Researcher: The target is ABC-three component system middle component 1, from Bacillaceae: MSNFNRVHNRLIQKNFTTLENEEVEREGFSLYVNETISVFLKQIHTELELENIKFYSNQIRLILLEQGKNIYNSYLIICADKEMDYEKFYMIERNNIVLRKYVVRDENDLNRIPFFR

The starting design is a 73-residue minibinder: MTEKEKRALEIILKFALGVDPDGDYDIIDNPEEDTYTIKSGKDTILVEKDEAEFVQNKFPDYDSLYEYAKENQ

Here is the predicted structure of the unmutated complex.
């Protein structure tokens, strides 16, 4: 099972619903919402894509502004292959007071996300 | 909850709302998730306990958090 599908299934299990949006899809995200939280889910295929994290954060901010939503209640979940470098993931997740970010490489990574516990 | 932690949550609430909160607020502890939920008027804000601790230890006021956030997009 892909990590994208693992996160998707857990979001549905936790009563998030998908929200279709042309801008979201154009930027390569899948958007899930509940009453409080917006979750942007993105599959990456290379470690180089992690260097675009500020670009992704900026695109999320613009999308949320158009929806009249607060970025503080938002999460970026990045699905990655298990073989990718862990040290870059740690740095991405720790620089997050403006936008919370988690990188999922396997099932164990899901438990670090608060609303999946 | 300590007074320091409560002050940190108030800073975070103002940060998340972008304005001073209008009226009272409620803090709900979610121990299984390690989060707080802050309800202020119509708004609901989810705060991770690690974030509250970070703010408590690093930022004496809203302005300091605001300036940090500008530099750490």

Modeller: All structures and binding changes here are computed predictions, with no measurement to confirm them.

Researcher: If the binder takes the loop mutation E33Q, what outcome do you anticipate?

Modeller: A predicted improvement, so E33Q is carried forward. Glutamate and glutamine both rest against target P114 and make a backbone hydrogen bond to target R117. Elsewhere, binder I45 gains contact with target N73, while binder L46 loses contact with target Y75. The mutation removes a charge and preserves length, but the contacts do not show why that helps.

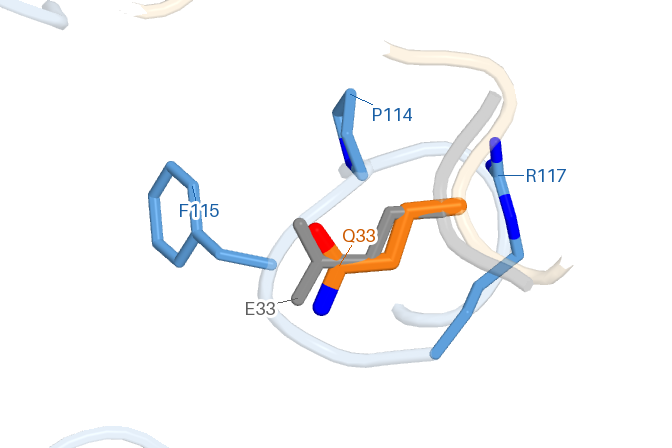
E33Q, with the old side chain in gray, the new one in orange, and target P114, F115 and R117 in blue. The close-ups each come from a single predicted structure, whose polar contacts are dashed; the discussion ignores those that don't recur across predictions.

Researcher: Does A16L, in the binder's first helix, give the target a stronger partner than the best design so far?

Modeller: No, a much weaker one is predicted. Leucine still lies against target Y72, as alanine does, but binder I12 and F15 lose their packing on that ring and binder E51 loses its hydrogen bond to it. The larger side chain probably crowds its neighbours away, and restored contact between binder L46 and target Y75 does not compensate.

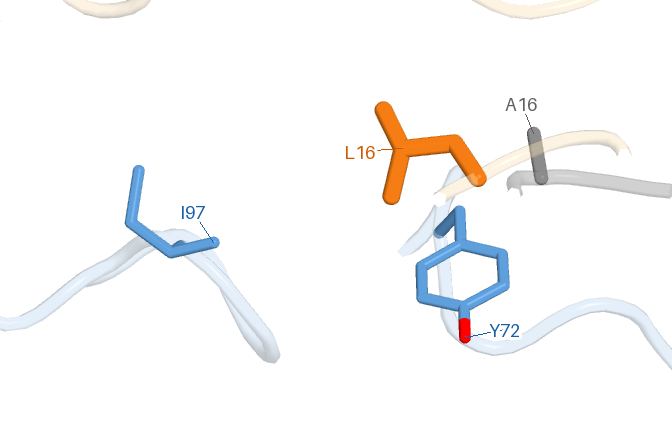
A16L beside target Y72 and I97.

Researcher: Rank L46E, in the binder's third strand, against the best design so far. Which binds more strongly?

Modeller: The best design so far, by a wide predicted margin. Its L46 packs against target I37 and forms backbone hydrogen bonds with target N73 and R100. With glutamate, the binder cannot be placed reliably. Burying a charge beside a hydrophobic residue is a plausible cause.

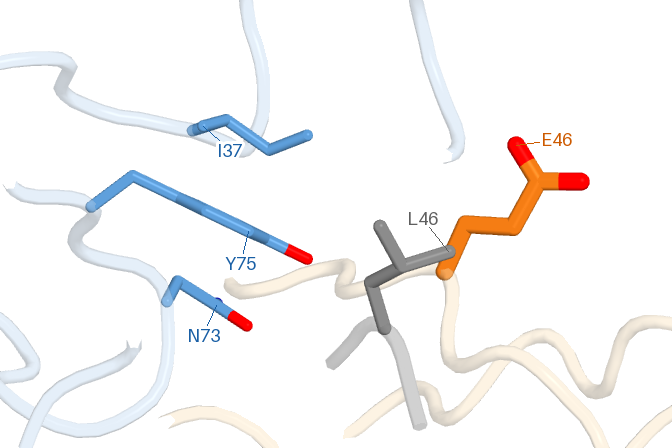
L46E laid onto the earlier design's pose, with target I37, N73 and Y75.

Researcher: Is E32Y, in a binder loop, an improvement?

Modeller: No, it is predicted to be a large step backward. Both glutamate and tyrosine only graze target R117, and binder I45 loses contact with target N73. Removing a negative charge near an arginine may matter, though these contacts hardly explain so large a decline.

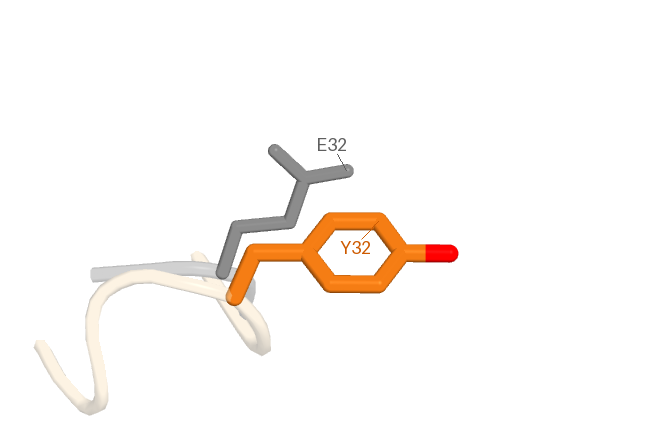
E32Y, with no target residue close enough to be drawn.

Researcher: Is the loop variant Q33N worth synthesizing if my goal is tighter binding?

Modeller: No, it is expected to bind far worse. Asparagine offers the same amide on a side chain one carbon shorter. It retains both the packing against target P114 and the backbone hydrogen bond to target R117, so the contacts leave this result unexplained.

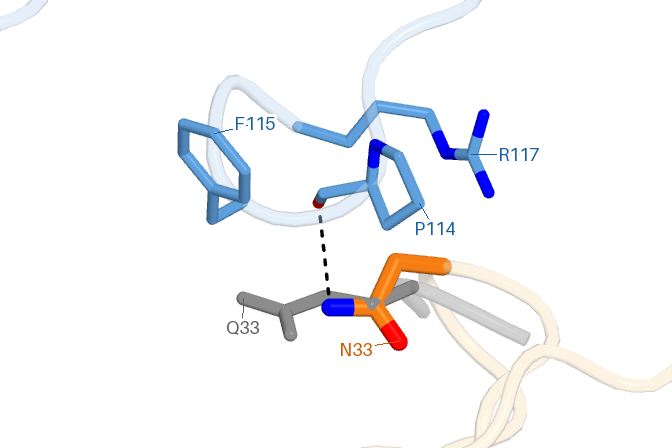
Q33N near target P114, F115 and R117.

Researcher: What would you expect from E51K, in the binder's second helix?

Modeller: A decline in predicted binding. E51 forms a salt bridge with target R100, hydrogen bonds to target Y72 and touches target I97. Lysine keeps the I97 contact and reaches the target backbone at N96 and I97, but puts a positive charge beside R100. Binder E48 now pairs with that arginine, while binder I12 and I45 lose contact with target Y72. Repulsion and lost packing probably outweigh the new bonds.

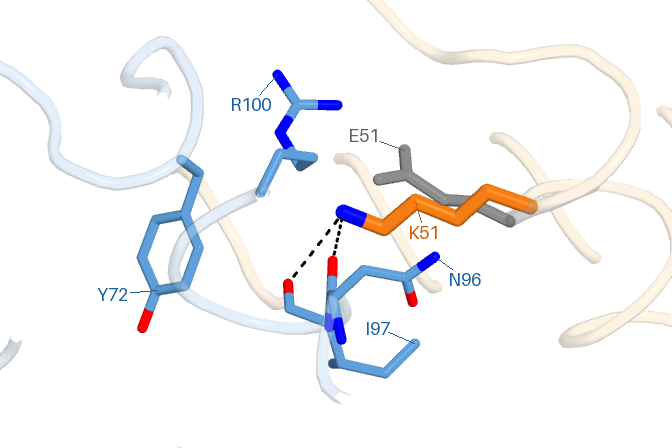
E51K among target Y72, N96, I97 and R100.

Researcher: Does L17M, in the first helix, make the binder a stronger partner?

Modeller: No, the prediction is a far weaker one. L17 only brushes target N70, yet the methionine variant has no dependable bound position. That slight contact cannot account for the result. Leucine may support the binder's own fold, but this is conjecture.

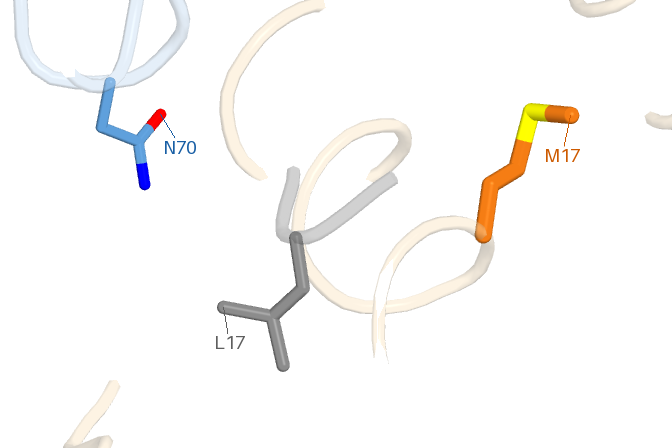
L17M laid onto the earlier design's pose, near target N70.

Researcher: Which ranks higher, the third-strand variant E48I or the best design so far?

Modeller: The best design so far is predicted to bind much more strongly. Binder E48 hydrogen bonds to target Y75 and Y102 and sits against target P114. Isoleucine's side chain cannot form those bonds, which may be why no convincing complex emerges.

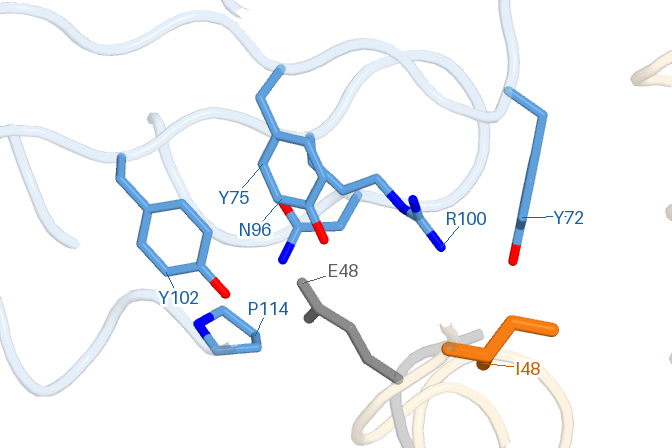
E48I laid onto the earlier design's pose, with target residues including Y75, Y102 and P114.

Researcher: Does L46I, in that same strand, improve on the best design so far?

Modeller: No, modelled binding falls sharply. Isoleucine preserves the contact with target I37 and the backbone bonds to target N73 and R100, and it adds contact with target T36. Binder I45 loses its packing against target N73. Branching nearer the backbone may fit poorly here, although the contacts give little sign of such a penalty.

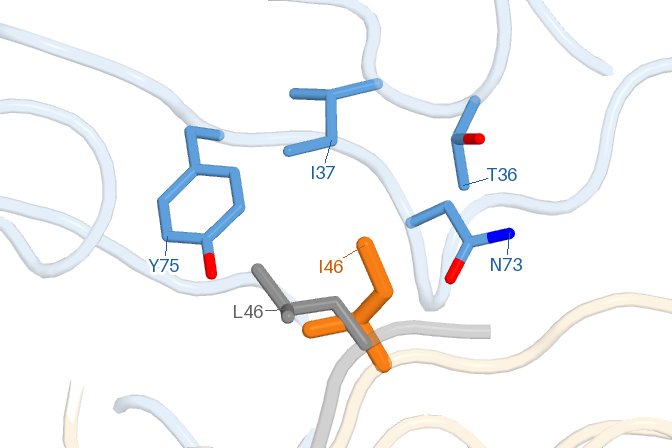
L46I with target T36, I37, N73 and Y75.

Researcher: For tighter binding, is the third-strand variant E48D worth making?

Modeller: No, it is predicted to bind much worse. Aspartate still touches target P114, but exchanges the hydrogen bonds to target Y75 and Y102 for a salt bridge with target R117. Binder Q33 also loses its packing on target P114, and binder L46 on target I37. Together with E48I, this suggests that the position needs both a carboxylate and enough length to reach the tyrosines.

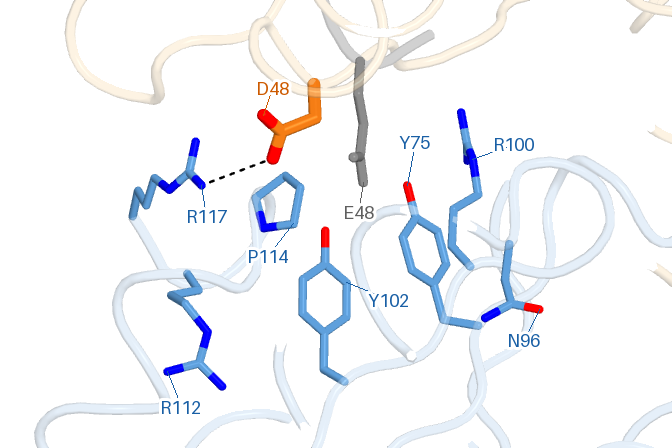
E48D with target residues including Y75, Y102, P114 and R117.

Researcher: What outcome do you anticipate for N72L, in the binder's tail?

Modeller: A steep predicted decline. Binder N72 makes a backbone hydrogen bond to target N95, whereas leucine merely skims target K54, N95, I97 and V98. Binder I45 also loses contact with target N73. The mutation seems to give up a polar interaction without finding a pocket for the hydrophobic side chain.

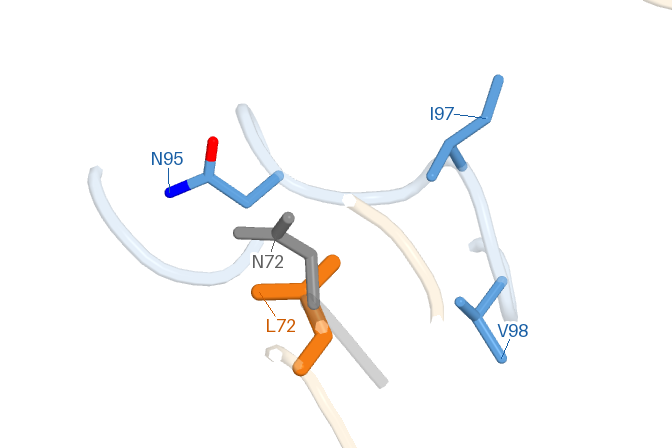
N72L near target N95, I97 and V98.

Researcher: Does L46Y, in the binder's third strand, give the target a stronger partner?

Modeller: Yes, a stronger one is predicted, and L46Y joins E33Q in the best design so far. Tyrosine keeps the backbone bonds to target N73 and R100 and the contact with target I37, then extends the packing to target Y75, P114 and F115. Its ring appears to cover an aromatic, largely nonpolar patch more fully than leucine does. Binder I45 loses contact with target N73 here too, so that loss alone is a poor explanation for the earlier declines.

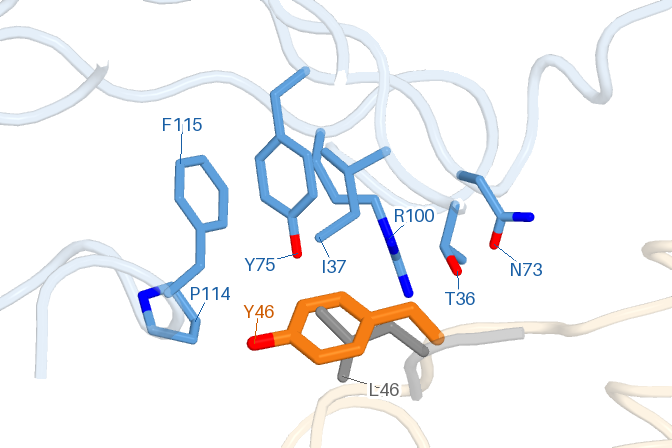
L46Y with target residues including I37, Y75, P114 and F115.

Researcher: Rank the second-helix variant E51D against this updated design. Which binds more strongly?

Modeller: Neither, as they look equivalent in the prediction, and E51 stays. Aspartate keeps the salt bridge with target R100, loses the hydrogen bond to target Y72 and shifts its packing from R100 to target I97, which binder F15 stops touching. Considering E51K as well, negative charge seems to matter more here than length.

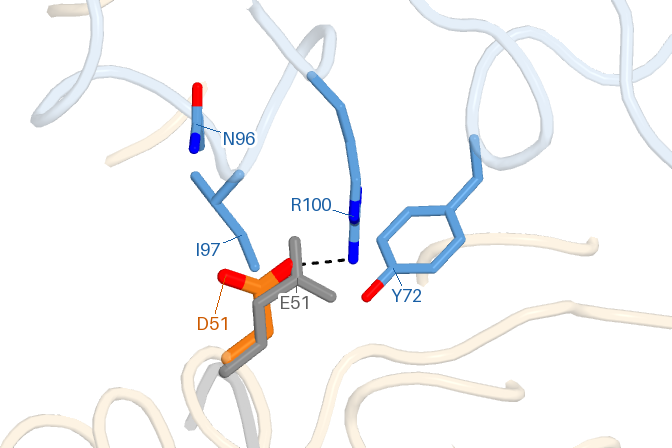
E51D among target Y72, N96, I97 and R100.

Researcher: Is Q33R, in the binder loop, an improvement over the best design so far?

Modeller: No, it is a major predicted setback. Glutamine contacts target P114 and makes a backbone bond to target R117, while the arginine variant's placement is uncertain. A longer, positively charged side chain may be unwelcome so near R117.

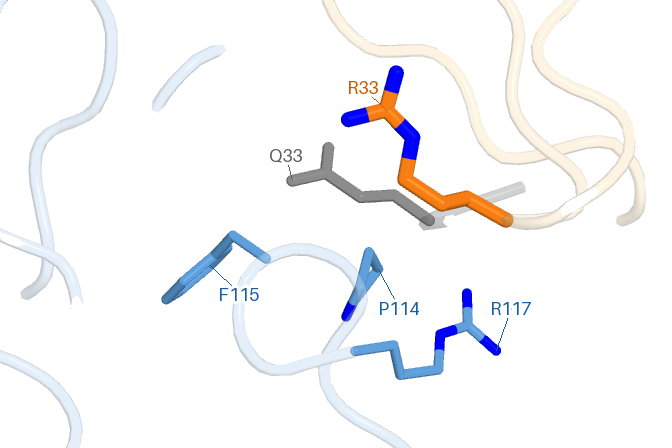
Q33R with target P114, F115 and R117.

Researcher: Is Q73H, at the binder's C terminus, worth synthesizing for tighter binding?

Modeller: Probably not, since predicted binding is about the same, and Q73 stays. Glutamine makes only glancing contact with target K54 and V98. Histidine does likewise and also brushes target N58. Neither seems engaged enough to contribute much.

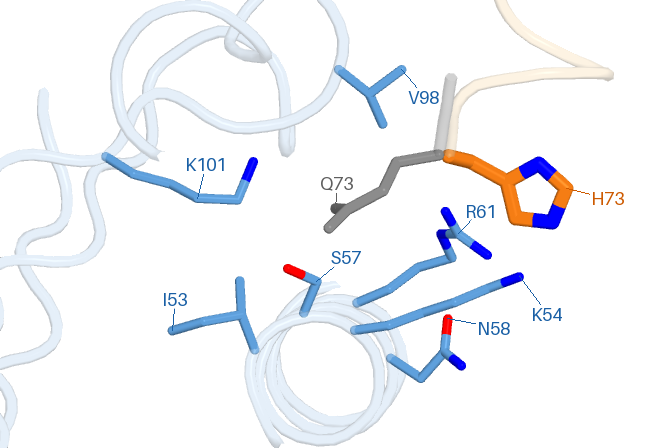
Q73H with target residues including K54, N58 and V98.

Researcher: What would you expect from Y46W in the binder's third strand?

Modeller: A large drop in computed binding. Tryptophan retains the backbone bonds and the packing against target I37 and Y75, and adds a hydrogen bond to Y75. However, it loses target P114 and F115. The bulkier double ring probably cannot settle across the patch as tyrosine does.

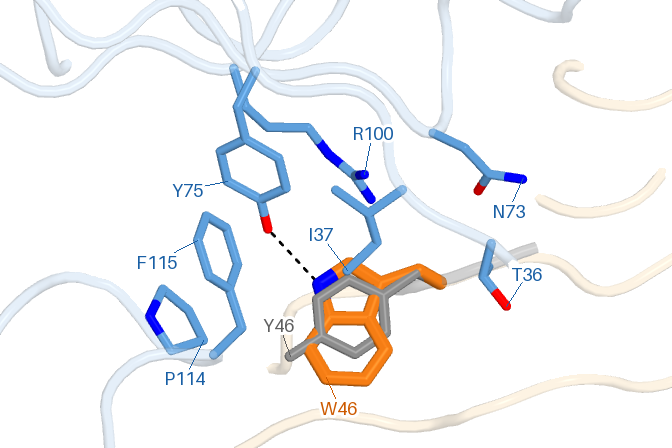
Y46W with target residues including I37, Y75, P114 and F115.

Researcher: With Y46 now in the binder, does the loop mutation E32Y make a stronger partner?

Modeller: No, a far weaker one is predicted again. In this background, binder E32 makes a backbone hydrogen bond to target R117, and the tyrosine variant yields no trustworthy binding arrangement. Glutamate may help through its charge or by shaping the loop.

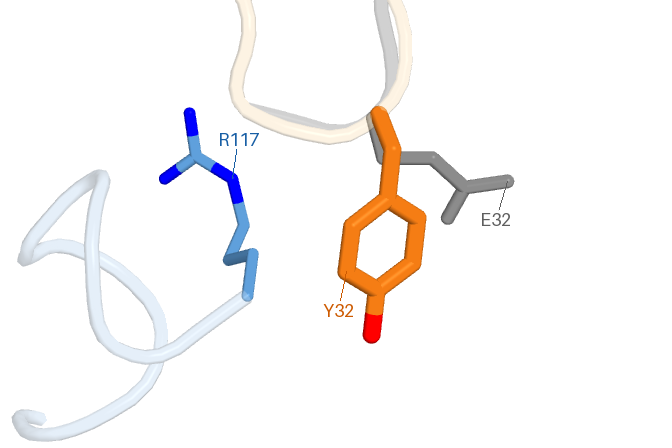
E32Y laid onto the earlier design's pose, near target R117.

Researcher: How does D34E, in the binder's second strand, rank against the best design so far?

Modeller: They are predicted to bind about equally, so D34 stays. Both acids form a salt bridge with target R117, although binder F15 loses contact with target I97 in the variant. The flexible arginine can probably accommodate either length.

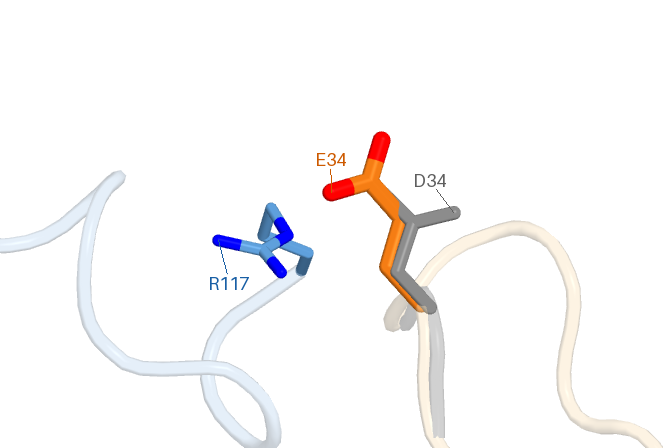
D34E beside target R117.

Researcher: Which design comes out best overall?

Modeller: The one carrying E33Q and L46Y, which has a confidently modelled interface and is predicted to bind far better than the start: MTEKEKRALEIILKFALGVDPDGDYDIIDNPEQDTYTIKSGKDTIYVEKDEAEFVQNKFPDYDSLYEYAKENQ

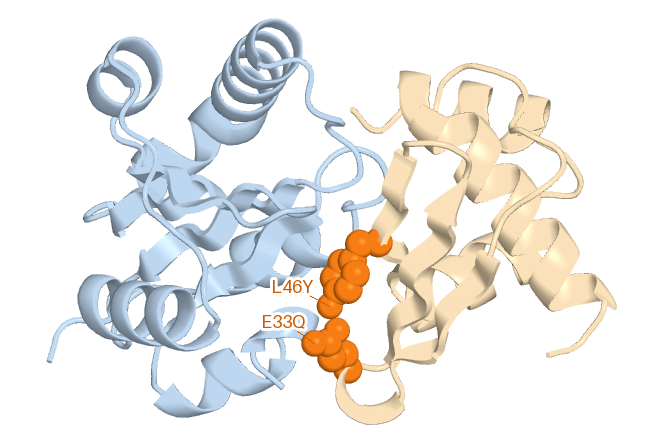
The whole final complex, with the target in pale blue, the binder in pale orange, and the changed side chains Q33 and Y46 as orange spheres.

Researcher: What does this target want from a binder?

Modeller: The predictions favor a strand that makes backbone hydrogen bonds to target N73 and R100 through binder positions 44 and 46. At 46 they prefer tyrosine, spanning target I37, Y75, P114 and F115. Leucine does less well, and glutamate, isoleucine and tryptophan do poorly. At binder position 48 they favor glutamate, which reaches target Y75 and Y102, over a shorter acid or a hydrophobic residue.

Around target Y72, binder I12, F15, A16 and I45 supply the packing, with small alanine preferred to leucine at 16. Binder positions 51 and 34 pair with target R100 and R117 respectively, and either acid serves. In the binder loop near target P114 and R117, the favored residues are E32 and Q33.

The predictions argue against positive charge at binder positions 33 and 51, asparagine at 33 and tyrosine at 32. They also favor keeping binder L17 and N72, because even a residue with little contact to the target can be costly to replace.